# Editing an antibody against an XRE-family regulator

The starting design was an antibody Fv with no reliably modelled position on its target, an Armatimonas transcriptional regulator with an XRE-family helix-turn-helix domain. Every structure and every gain, loss or tie here was computed, not measured.

Target: MPTPLISTPEPVPFPWLGDLLIAVRKQQGITQTELAERIGSHQAAIARWEGGKYRLAEIETILTIAHALGLELLVTAVPRKADPLKT

Starting design: VH: QVQLQQSGPGLVKPSQTLSLTCGISGDSVSGNFRIWNWLRQSPSRGLEWLGRTGYFFVYYNDYAVSMKSRITINPDTSRNQFSLQLNSVTPEDTAVYYCARETPLSEYISAWAIDVWGRGTLVTVSS VL: QSVLTQPPSASGTPGQRVTISCSGSSSNIGIYYVNWYQQVPGKPPKLLIYYNDERPSGVSDRFSGSKSGTSASLAISGLQSEDEADYYCEAWDASIDEMVFGGGTKLTVL

The predicted pose of the binder on its target:
């Protein structure tokens, strides 16, 4: 089986999902205006969502953005651990 | 312990290309959740961000708008370093240049900051 | 001129509390978290506060940060002579798609 041209997805902690969406858009060379057009929105809305790392975006918005970027989002849940970066 | 070691010439003539490298020990330039920055500092301009390169499940670059036409930042996985090229320099590009690592500081919130800085390299642009 | 505005200087005497302001806009501090860096003369900057008010390991609890609206503030309590340094705020700016810094505040301990 040939190896995919893009990286095999690794789990992304949910707080960083917005960072992933922004990175994928930029890597694909898609402007905020082009992304807005794909989902029937305006550049200003994309800029506002990206500025907040999609923290306040509705889940339906996040799924629409991911789909427009060619992503399938898969969810898993694990027991919560102490934050090793703070301790 | 992560350490950044900068190298490159301290004197560059106007109109030439400023070239610096930043060697990394204790970490990988291609590591996930790692963003590698170049910044500079001068008395007249203070701290200025120039650009960054990183791998965060995908590979990407960002450059300061004022620098986009002149700047290139490249990782070198084989040497575990990353470079800065700044073309067509003028005396206004004289500054102390820093390489720096940006990383998330929490698994539970999106909190990125520059947590490791190189020692700085004074680059003077003069004929 | 820096995108984020800080007072160029601040001062206090040992044991006092000093605050350093950082004023931005709706395109930066209004929507992004603020980081703070301390720079002792002759050395590179060092991370002091991240994500508005979090302290990295090894930073004294005398340092605290806050953000309200389009402004941020760094507070230093129990001022000590080793706190004499330059302090910079930093945030991302959506309108220019860049990391931006304040002009820096030179803190003098009298």
């Amino acid at each position: 089986m040939p190896t995919p041209l893009i990286s095999t997805p690794e789990p992304v902690p949910f707080p960083w999902l917005g960072d992933l969406l922004i990175a994928v858009r930029k890597q694909q060379g898609i402007t905020q205006t082009e992304l807005a057009e794909r989902i029937g929105s305006h550049q200003a809305a994309i800029a506002r969502w990206e500025g907040g790392k999609y923290r306040l975006a509705e889940i339906e918005t996040i799924l629409t953005i991911a789909h427009a970027l060619g992503l399938e989002l898969l969810v898993t849940a694990v027991p919560r651990k102490a934050d090793p970066l703070k301790t | 312990q992560v350490q950044l070691q900068q190298s490159g010439p301290g004197l560059v003539k106007p109109s030439q290309t400023l070239s610096l490298t930043c060697g990394i020990s204790g970490d990988s330039v291609s590591g996930n959740f790692r963003i590698w920055n170049w910044l500079r500092q001068s008395p007249s301009r203070g701290l200025e961000w120039l650009g960054r390169t990183g791998y965060f499940f995908v590979y990407y670059n960002d450059y300061a708008v004022s620098m986009k036409s002149r700047i290139t930042i490249n990782p070198d996985t084989s040497r575990n370093q990353f470079s800065l090229q700044l073309n067509s320099v003028t005396p206004e590009d004289t500054a102390v240049y820093y390489c720096a690592r940006e990383t998330p500081l929490s698994e539970y919130i999106s909190a990125w900051a520059i947590d490791v800085w190189g020692r700085g390299t004074l680059v003077t642009v003069s004929s | 001129q820096s995108v984020l505005t800080q007072p160029p200087s601040a001062s206090g005497t040992p044991g006092q509390r000093v605050t350093i302001s950082c004023s931005g806009s709706s395109s930066n501090i209004g929507i992004y978290y603020v980081n703070w860096y301390q720079q002792v003369p002759g050395k590179p900057p060092k991370l002091l506060i991240y994500y508005n008010d979090e302290r990295p390991s090894g930073v004294s609890d005398r340092f605290s940060g806050s953000k309200s609206g389009t402004s941020a503030s760094l507070a230093i309590s129990g001022l000590q002579s080793e706190d004499e340094a330059d302090y910079y705020c930093e945030a991302w700016d959506a309108s220019i798609d860049e990391m931006v810094f304040g002009g820096g505040t030179k803190l003098t301990v009298l």

H: and L: mark the antibody's heavy and light chains, each numbered sequentially; unprefixed residues are the target's. Each mutant was built on and compared with the best design so far, the baseline.

## The heavy-chain loops, CDR-L1 and CDR-L2

The first mutant changed H:phenylalanine 33 to methionine, H:tyrosine 60 to histidine and H:glutamate 107 to arginine, one in each heavy-chain loop. It ranked below the baseline as a predicted binder. Its placement also stayed uncertain, leaving no contacts to explain why.

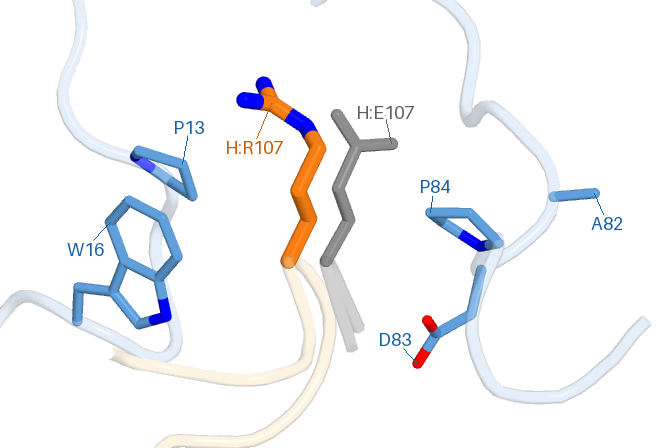
H:Glu107 to arginine near Pro13, Trp16 and Asp83, with the old side chain gray, the new orange and target residues blue. Throughout, dashed lines are the polar contacts of just the one model drawn; the description keeps to bonds found in a majority of the models.

Next came H:phenylalanine 56 to valine, H:serine 110 to tyrosine and L:glutamate 54 to tyrosine, all without known contacts. The modelled grip was about as tight as before, so the baseline stayed. H:Tyr110 lay against Pro15 and Trp16, H:Val56 grazed Asp19 and Ala23, and L:Tyr54 found no lasting partner.

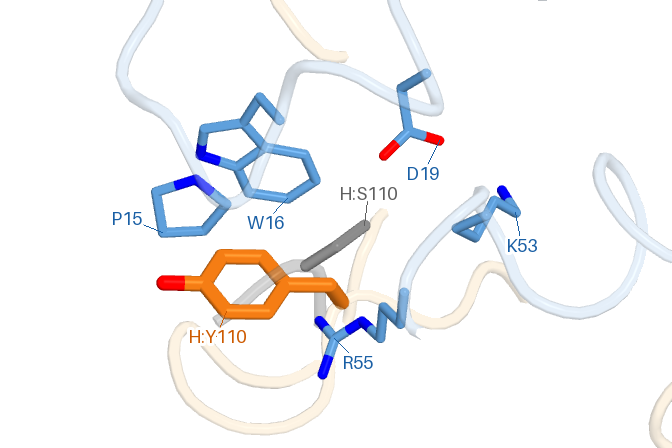
H:Ser110 to tyrosine, with Pro15, Trp16 and Asp19.

H:serine 106 to glutamate was then paired with L:isoleucine 31 to valine, again without known contacts. This mutant was predicted to bind more tightly and became the baseline. It had a credible pose, with H:Glu106 brushing Trp16 and L:Val31 against Gly51. A compact side chain may suit the exposed backbone of a glycine, though either edit could have been responsible.

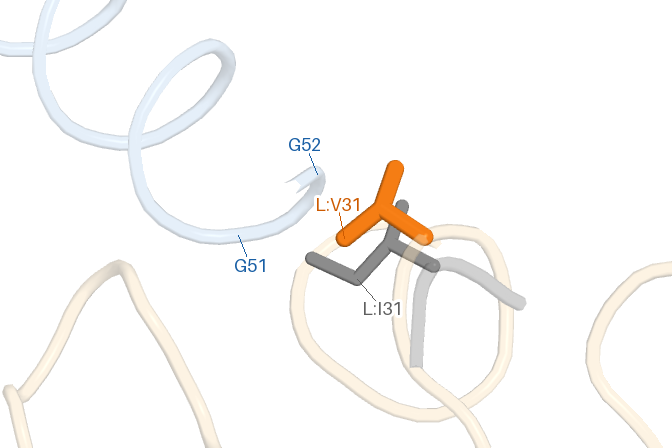
L:Ile31 to valine, with Gly51 and Gly52.

## CDR-H3, CDR-H2 and the light-chain edge

H:glutamate 106 to aspartate and H:alanine 111 to phenylalanine altered two residues that skimmed Trp16. Together they severely compromised predicted affinity. The pose became uncertain, perhaps because the ring crowded CDR-H3 or the shorter acid reached less well.

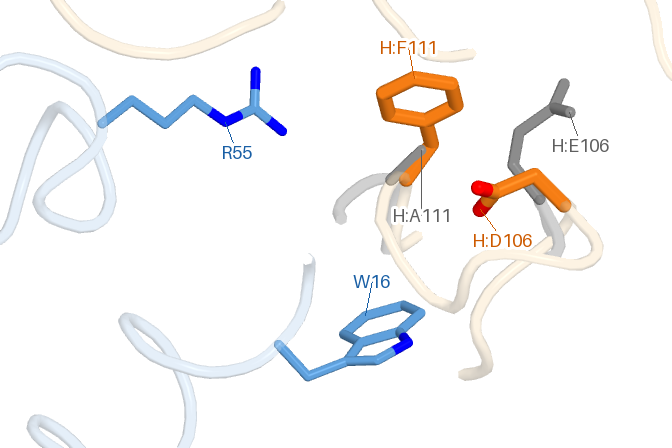
H:Ala111 to phenylalanine and H:Glu106 to aspartate, laid onto the earlier pose by Trp16 and Arg55.

L:tyrosine 33 to tryptophan and L:serine 95 to tyrosine enlarged residues lightly touching Lys53 and Gln43, respectively. The estimate was that binding weakened greatly. No dependable pose remained, suggesting little spare room at one or both sites.

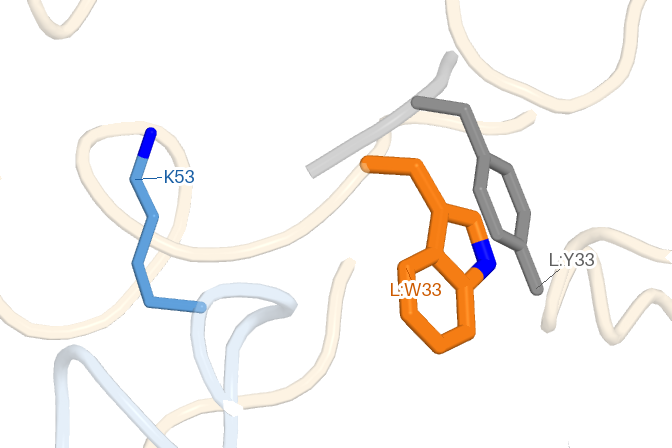
L:Tyr33 to tryptophan, beside Lys53.

In CDR-H2, H:phenylalanine 57 to tyrosine altered a ring resting on Glu10 and Val12, and H:tyrosine 59 to phenylalanine one grazing Gln27. The mutant likely ranked alongside the baseline as a binder and was not kept. H:Tyr57 lay on Thr8 and Val12, and H:Phe59 still grazed Gln27. Keeping both rings may have sufficed, although H:Trp112 lost its packing on Trp16 and L:Asp97 its salt bridge to Arg25.

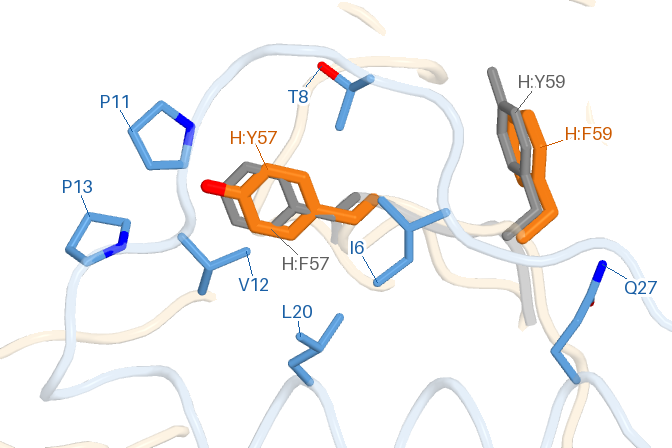
H:Phe57 to tyrosine and H:Tyr59 to phenylalanine, with Thr8, Val12 and Gln27.

Another mutant combined H:isoleucine 109 to alanine, H:tryptophan 112 to arginine and L:valine 31 to leucine. The isoleucine had brushed Pro15, Trp16 and Arg55, the tryptophan had packed against Trp16 and hydrogen-bonded to Asp19, and the valine had covered Gly51. The computed grip was far looser. The pose was lost, plausibly in part because arginine could not replace the broad aromatic contact.

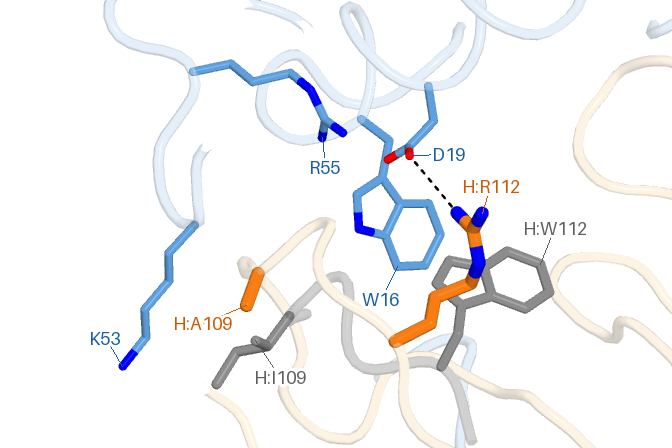
H:Trp112 to arginine and H:Ile109 to alanine, with Trp16, Asp19 and Arg55.

L:valine 31 to leucine, at Gly51, returned with H:phenylalanine 57 to leucine, at Glu10 and Val12. This pair was predicted to bind less tightly than the baseline. Again no firm pose emerged. H:57 may prefer a ring, or leucine may fit poorly against Gly51.

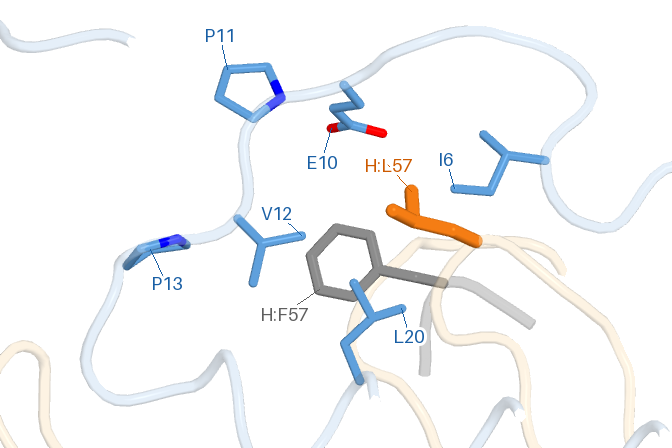
H:Phe57 to leucine, with Glu10, Val12 and Leu20.

H:leucine 105 to proline changed a CDR-H3 residue without steady contacts, while L:tyrosine 32 to serine removed a ring lying on Gly51 and Lys53. The edits boosted predicted affinity, and both were kept. H:Pro105 stayed clear of the target and L:Ser32 only skimmed Gly51, but H:Tyr55 gained a hydrogen bond to Ser7 and H:Val58 settled against Ile6. A stiffer loop or slimmer edge may have let the antibody reseat.

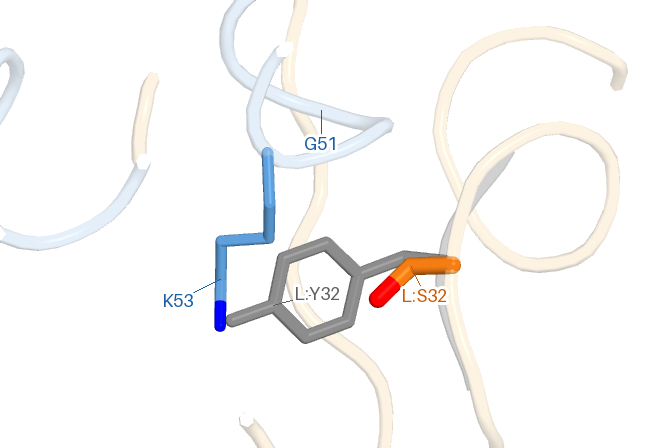
L:Tyr32 to serine, with Gly51 and Lys53.

## CDR-H2 and the CDR3 loops

H:glycine 54 to alanine and L:glutamate 98 to arginine involved no steady target contacts. The calculation suggested weaker binding. Neither new residue engaged the target. H:Phe57 gained packing on Leu20 and H:Ser110 a backbone hydrogen bond to Arg55, but the H:Tyr55–Ser7, H:Glu107–Trp16 and L:Asp97–Arg25 bonds disappeared. The positive charge beside L:Asp97 may have disturbed its pairing with the basic target helix.

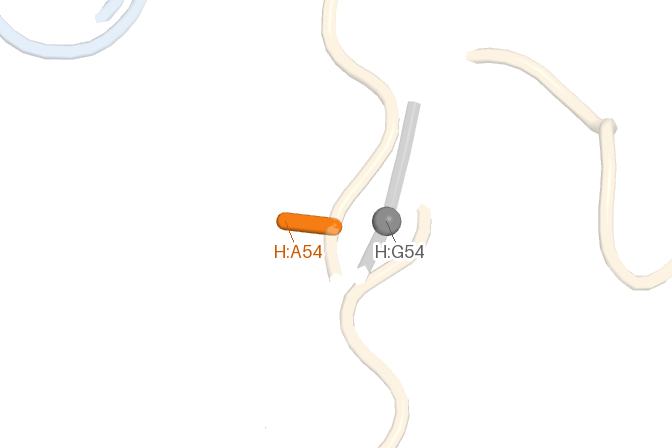
H:Gly54 to alanine, with no target residue close enough to draw.

H:phenylalanine 56 to lysine replaced a ring packed against Trp16, Asp19 and Leu20, and H:alanine 111 to isoleucine enlarged a slight Trp16 contact. The mutant ranked far below the baseline as a predicted binder. It had no trustworthy pose. Lysine probably suited this largely nonpolar patch poorly, and H:111 may again have been too bulky.

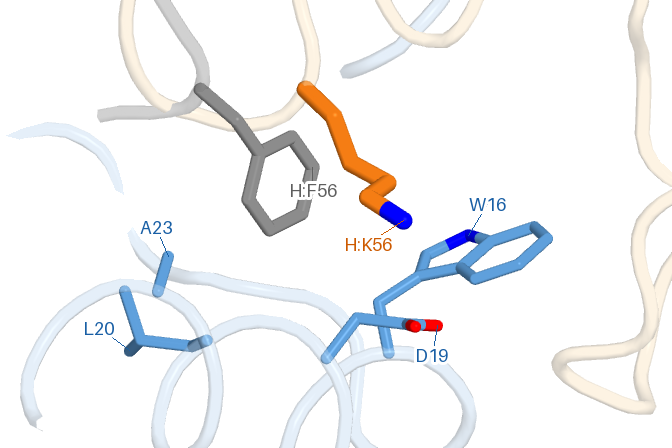
H:Phe56 to lysine, with Trp16, Asp19, Leu20 and Ala23.

The same ring changed in H:phenylalanine 56 to tyrosine, alongside H:serine 110 to tryptophan. The serine had nestled against Trp16 and hydrogen-bonded to Asp19 and Lys53. The modelled grip was much looser. The pose dissolved, perhaps through crowding or lost hydrogen bonds. Valine and tyrosine at these sites had been tolerated, but in a design with no settled fit to disrupt.

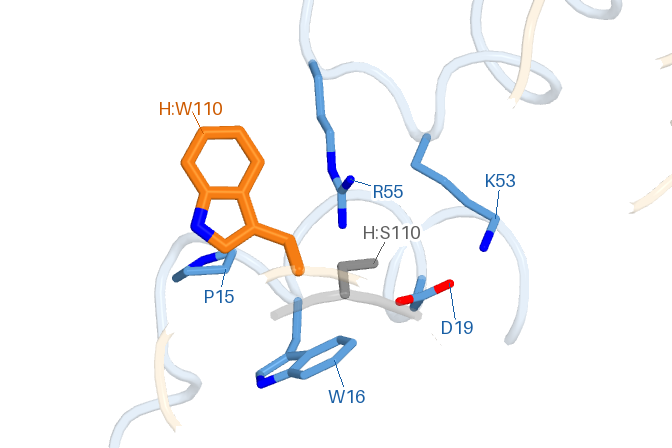
H:Ser110 to tryptophan, with Trp16, Asp19, Lys53 and Arg55.

H:tyrosine 108 to alanine trimmed a residue brushing Pro15 and Trp16. With it, L:aspartate 97 to serine removed an acid that bridged to Arg25 and Lys26 while lying near the like-charged Glu50. The mutant was expected to bind far less tightly. Its placement became uncertain; the salt bridges probably mattered, though the tyrosine may also have supported its loop.

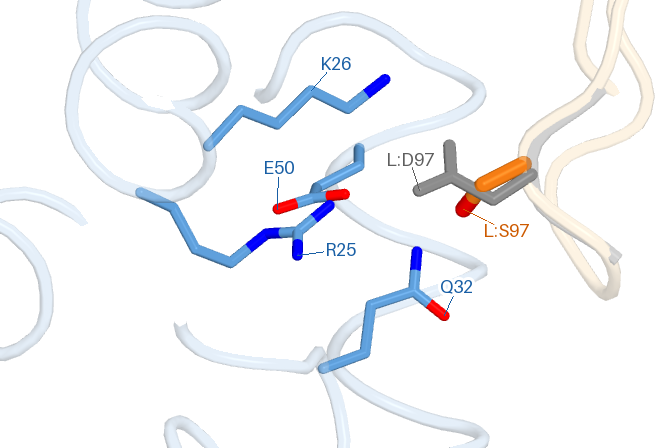
L:Asp97 to serine, laid onto the earlier pose by Arg25, Lys26 and Glu50.

## The first and second loops, and their neighbours

H:phenylalanine 33 to tryptophan came with H:tyrosine 55 to methionine and L:valine 34 to isoleucine. The phenylalanine had rested on Trp16, the tyrosine had hydrogen-bonded to Ser7, and the valine had no steady contact. The edits raised predicted affinity and entered the baseline. H:Trp33 spanned Pro13 and Trp16, while the other two made no lasting contact. The wider ring may have outweighed the lost hydrogen bond, though it was never tested alone.

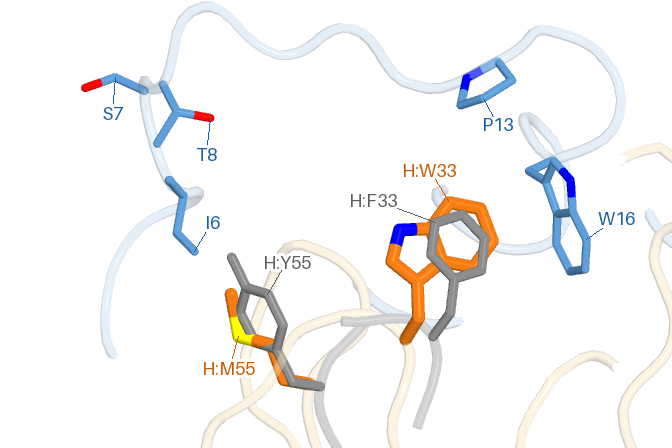
H:Phe33 to tryptophan and H:Tyr55 to methionine, with Ser7, Pro13 and Trp16.

H:glycine 54 to alanine reappeared with L:aspartate 53 to asparagine, neither site steadily touching the target. The estimate was that binding strengthened, and both edits were carried forward. Neither gained a contact, so the interface offered no explanation. The alanine's earlier showing may have reflected its partner edit or its different neighbour at H:55.

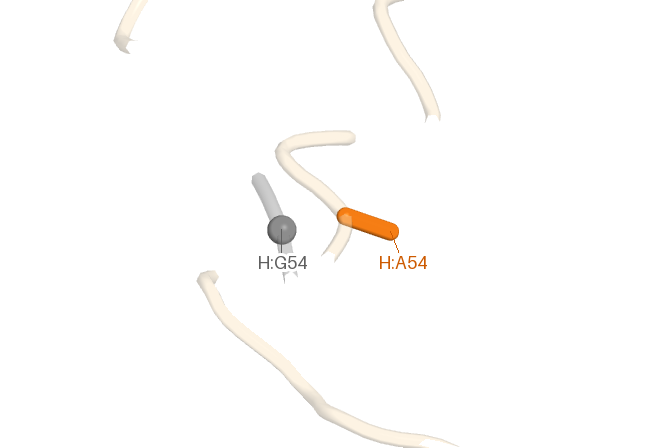
H:Gly54 to alanine, too distant from the target for any of its residues to appear.

H:isoleucine 109 to alanine, L:serine 32 to tyrosine and L:alanine 94 to glycine changed light contacts: the first with Trp16, the second with Gly51, the third with Gln32, Ala47 and Gly51. The mutant likely ranked far below the baseline as a binder. H:Ala109 grazed Trp16 and Arg55, L:Tyr32 packed against Gly51 and hydrogen-bonded to Gln32, and the L:Gly94 backbone bonded to Gln43. H:Phe57 and H:Tyr59 also gained contacts, but H:Trp33 lost Pro13, and H:Phe56 lost Trp16 and Asp19. New peripheral contacts apparently came at the centre's expense.

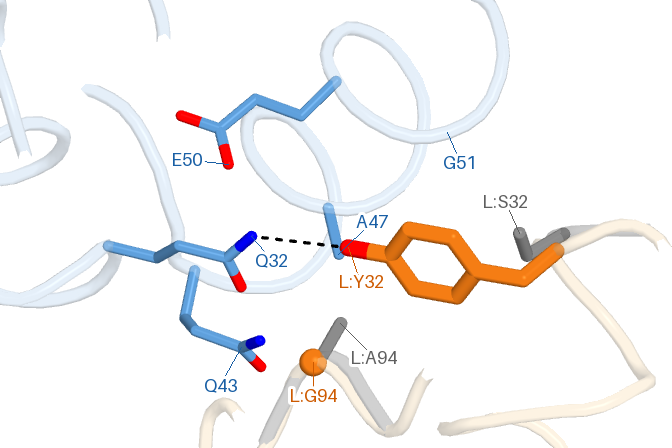
L:Ser32 to tyrosine and L:Ala94 to glycine, with the old binder laid onto the new pose by Gln32, Gln43 and Gly51.

## What this target wants

The best design carried H:Trp33, H:Ala54, H:Met55, H:Pro105, H:Glu106, L:Val31, L:Ser32, L:Ile34 and L:Asn53. It had a confidently modelled interface and was predicted to bind far better than the start.

Final design: VH: QVQLQQSGPGLVKPSQTLSLTCGISGDSVSGNWRIWNWLRQSPSRGLEWLGRTAMFFVYYNDYAVSMKSRITINPDTSRNQFSLQLNSVTPEDTAVYYCARETPPEEYISAWAIDVWGRGTLVTVSS VL: QSVLTQPPSASGTPGQRVTISCSGSSSNIGVSYINWYQQVPGKPPKLLIYYNNERPSGVSDRFSGSKSGTSASLAISGLQSEDEADYYCEAWDASIDEMVFGGGTKLTVL

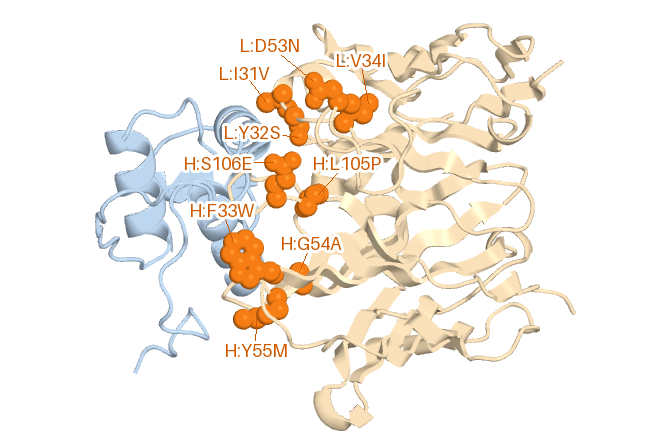
The final complex, with the target pale blue, the binder pale orange and side chains differing from the start as orange spheres.

The predictions favored enclosing Trp16 with aromatic side chains at H:33, H:56 and H:112, supported by H:Pro104 and a backbone hydrogen bond from H:Glu107. Small, polar H:Ser110 fitted alongside, bonding to Asp19, Lys53 and Arg55. They also favored a ring at H:57 against Val12, and nonpolar packing from H:Val58 and H:Tyr60 along the helix bearing Ala23 and Gln27. Acids at L:97 and framework position H:62 suited the basic Arg25–Lys26 patch, and compact residues at L:31 and L:32 suited Gly51.

Because edits always came in groups, the cautions remain inferences. The predictions disfavored extra bulk at H:111, or at H:110 once the pose had settled, as well as positive charges in place of the central rings, loss of the L:97 acid, and edge contacts gained at the cost of packing around Trp16.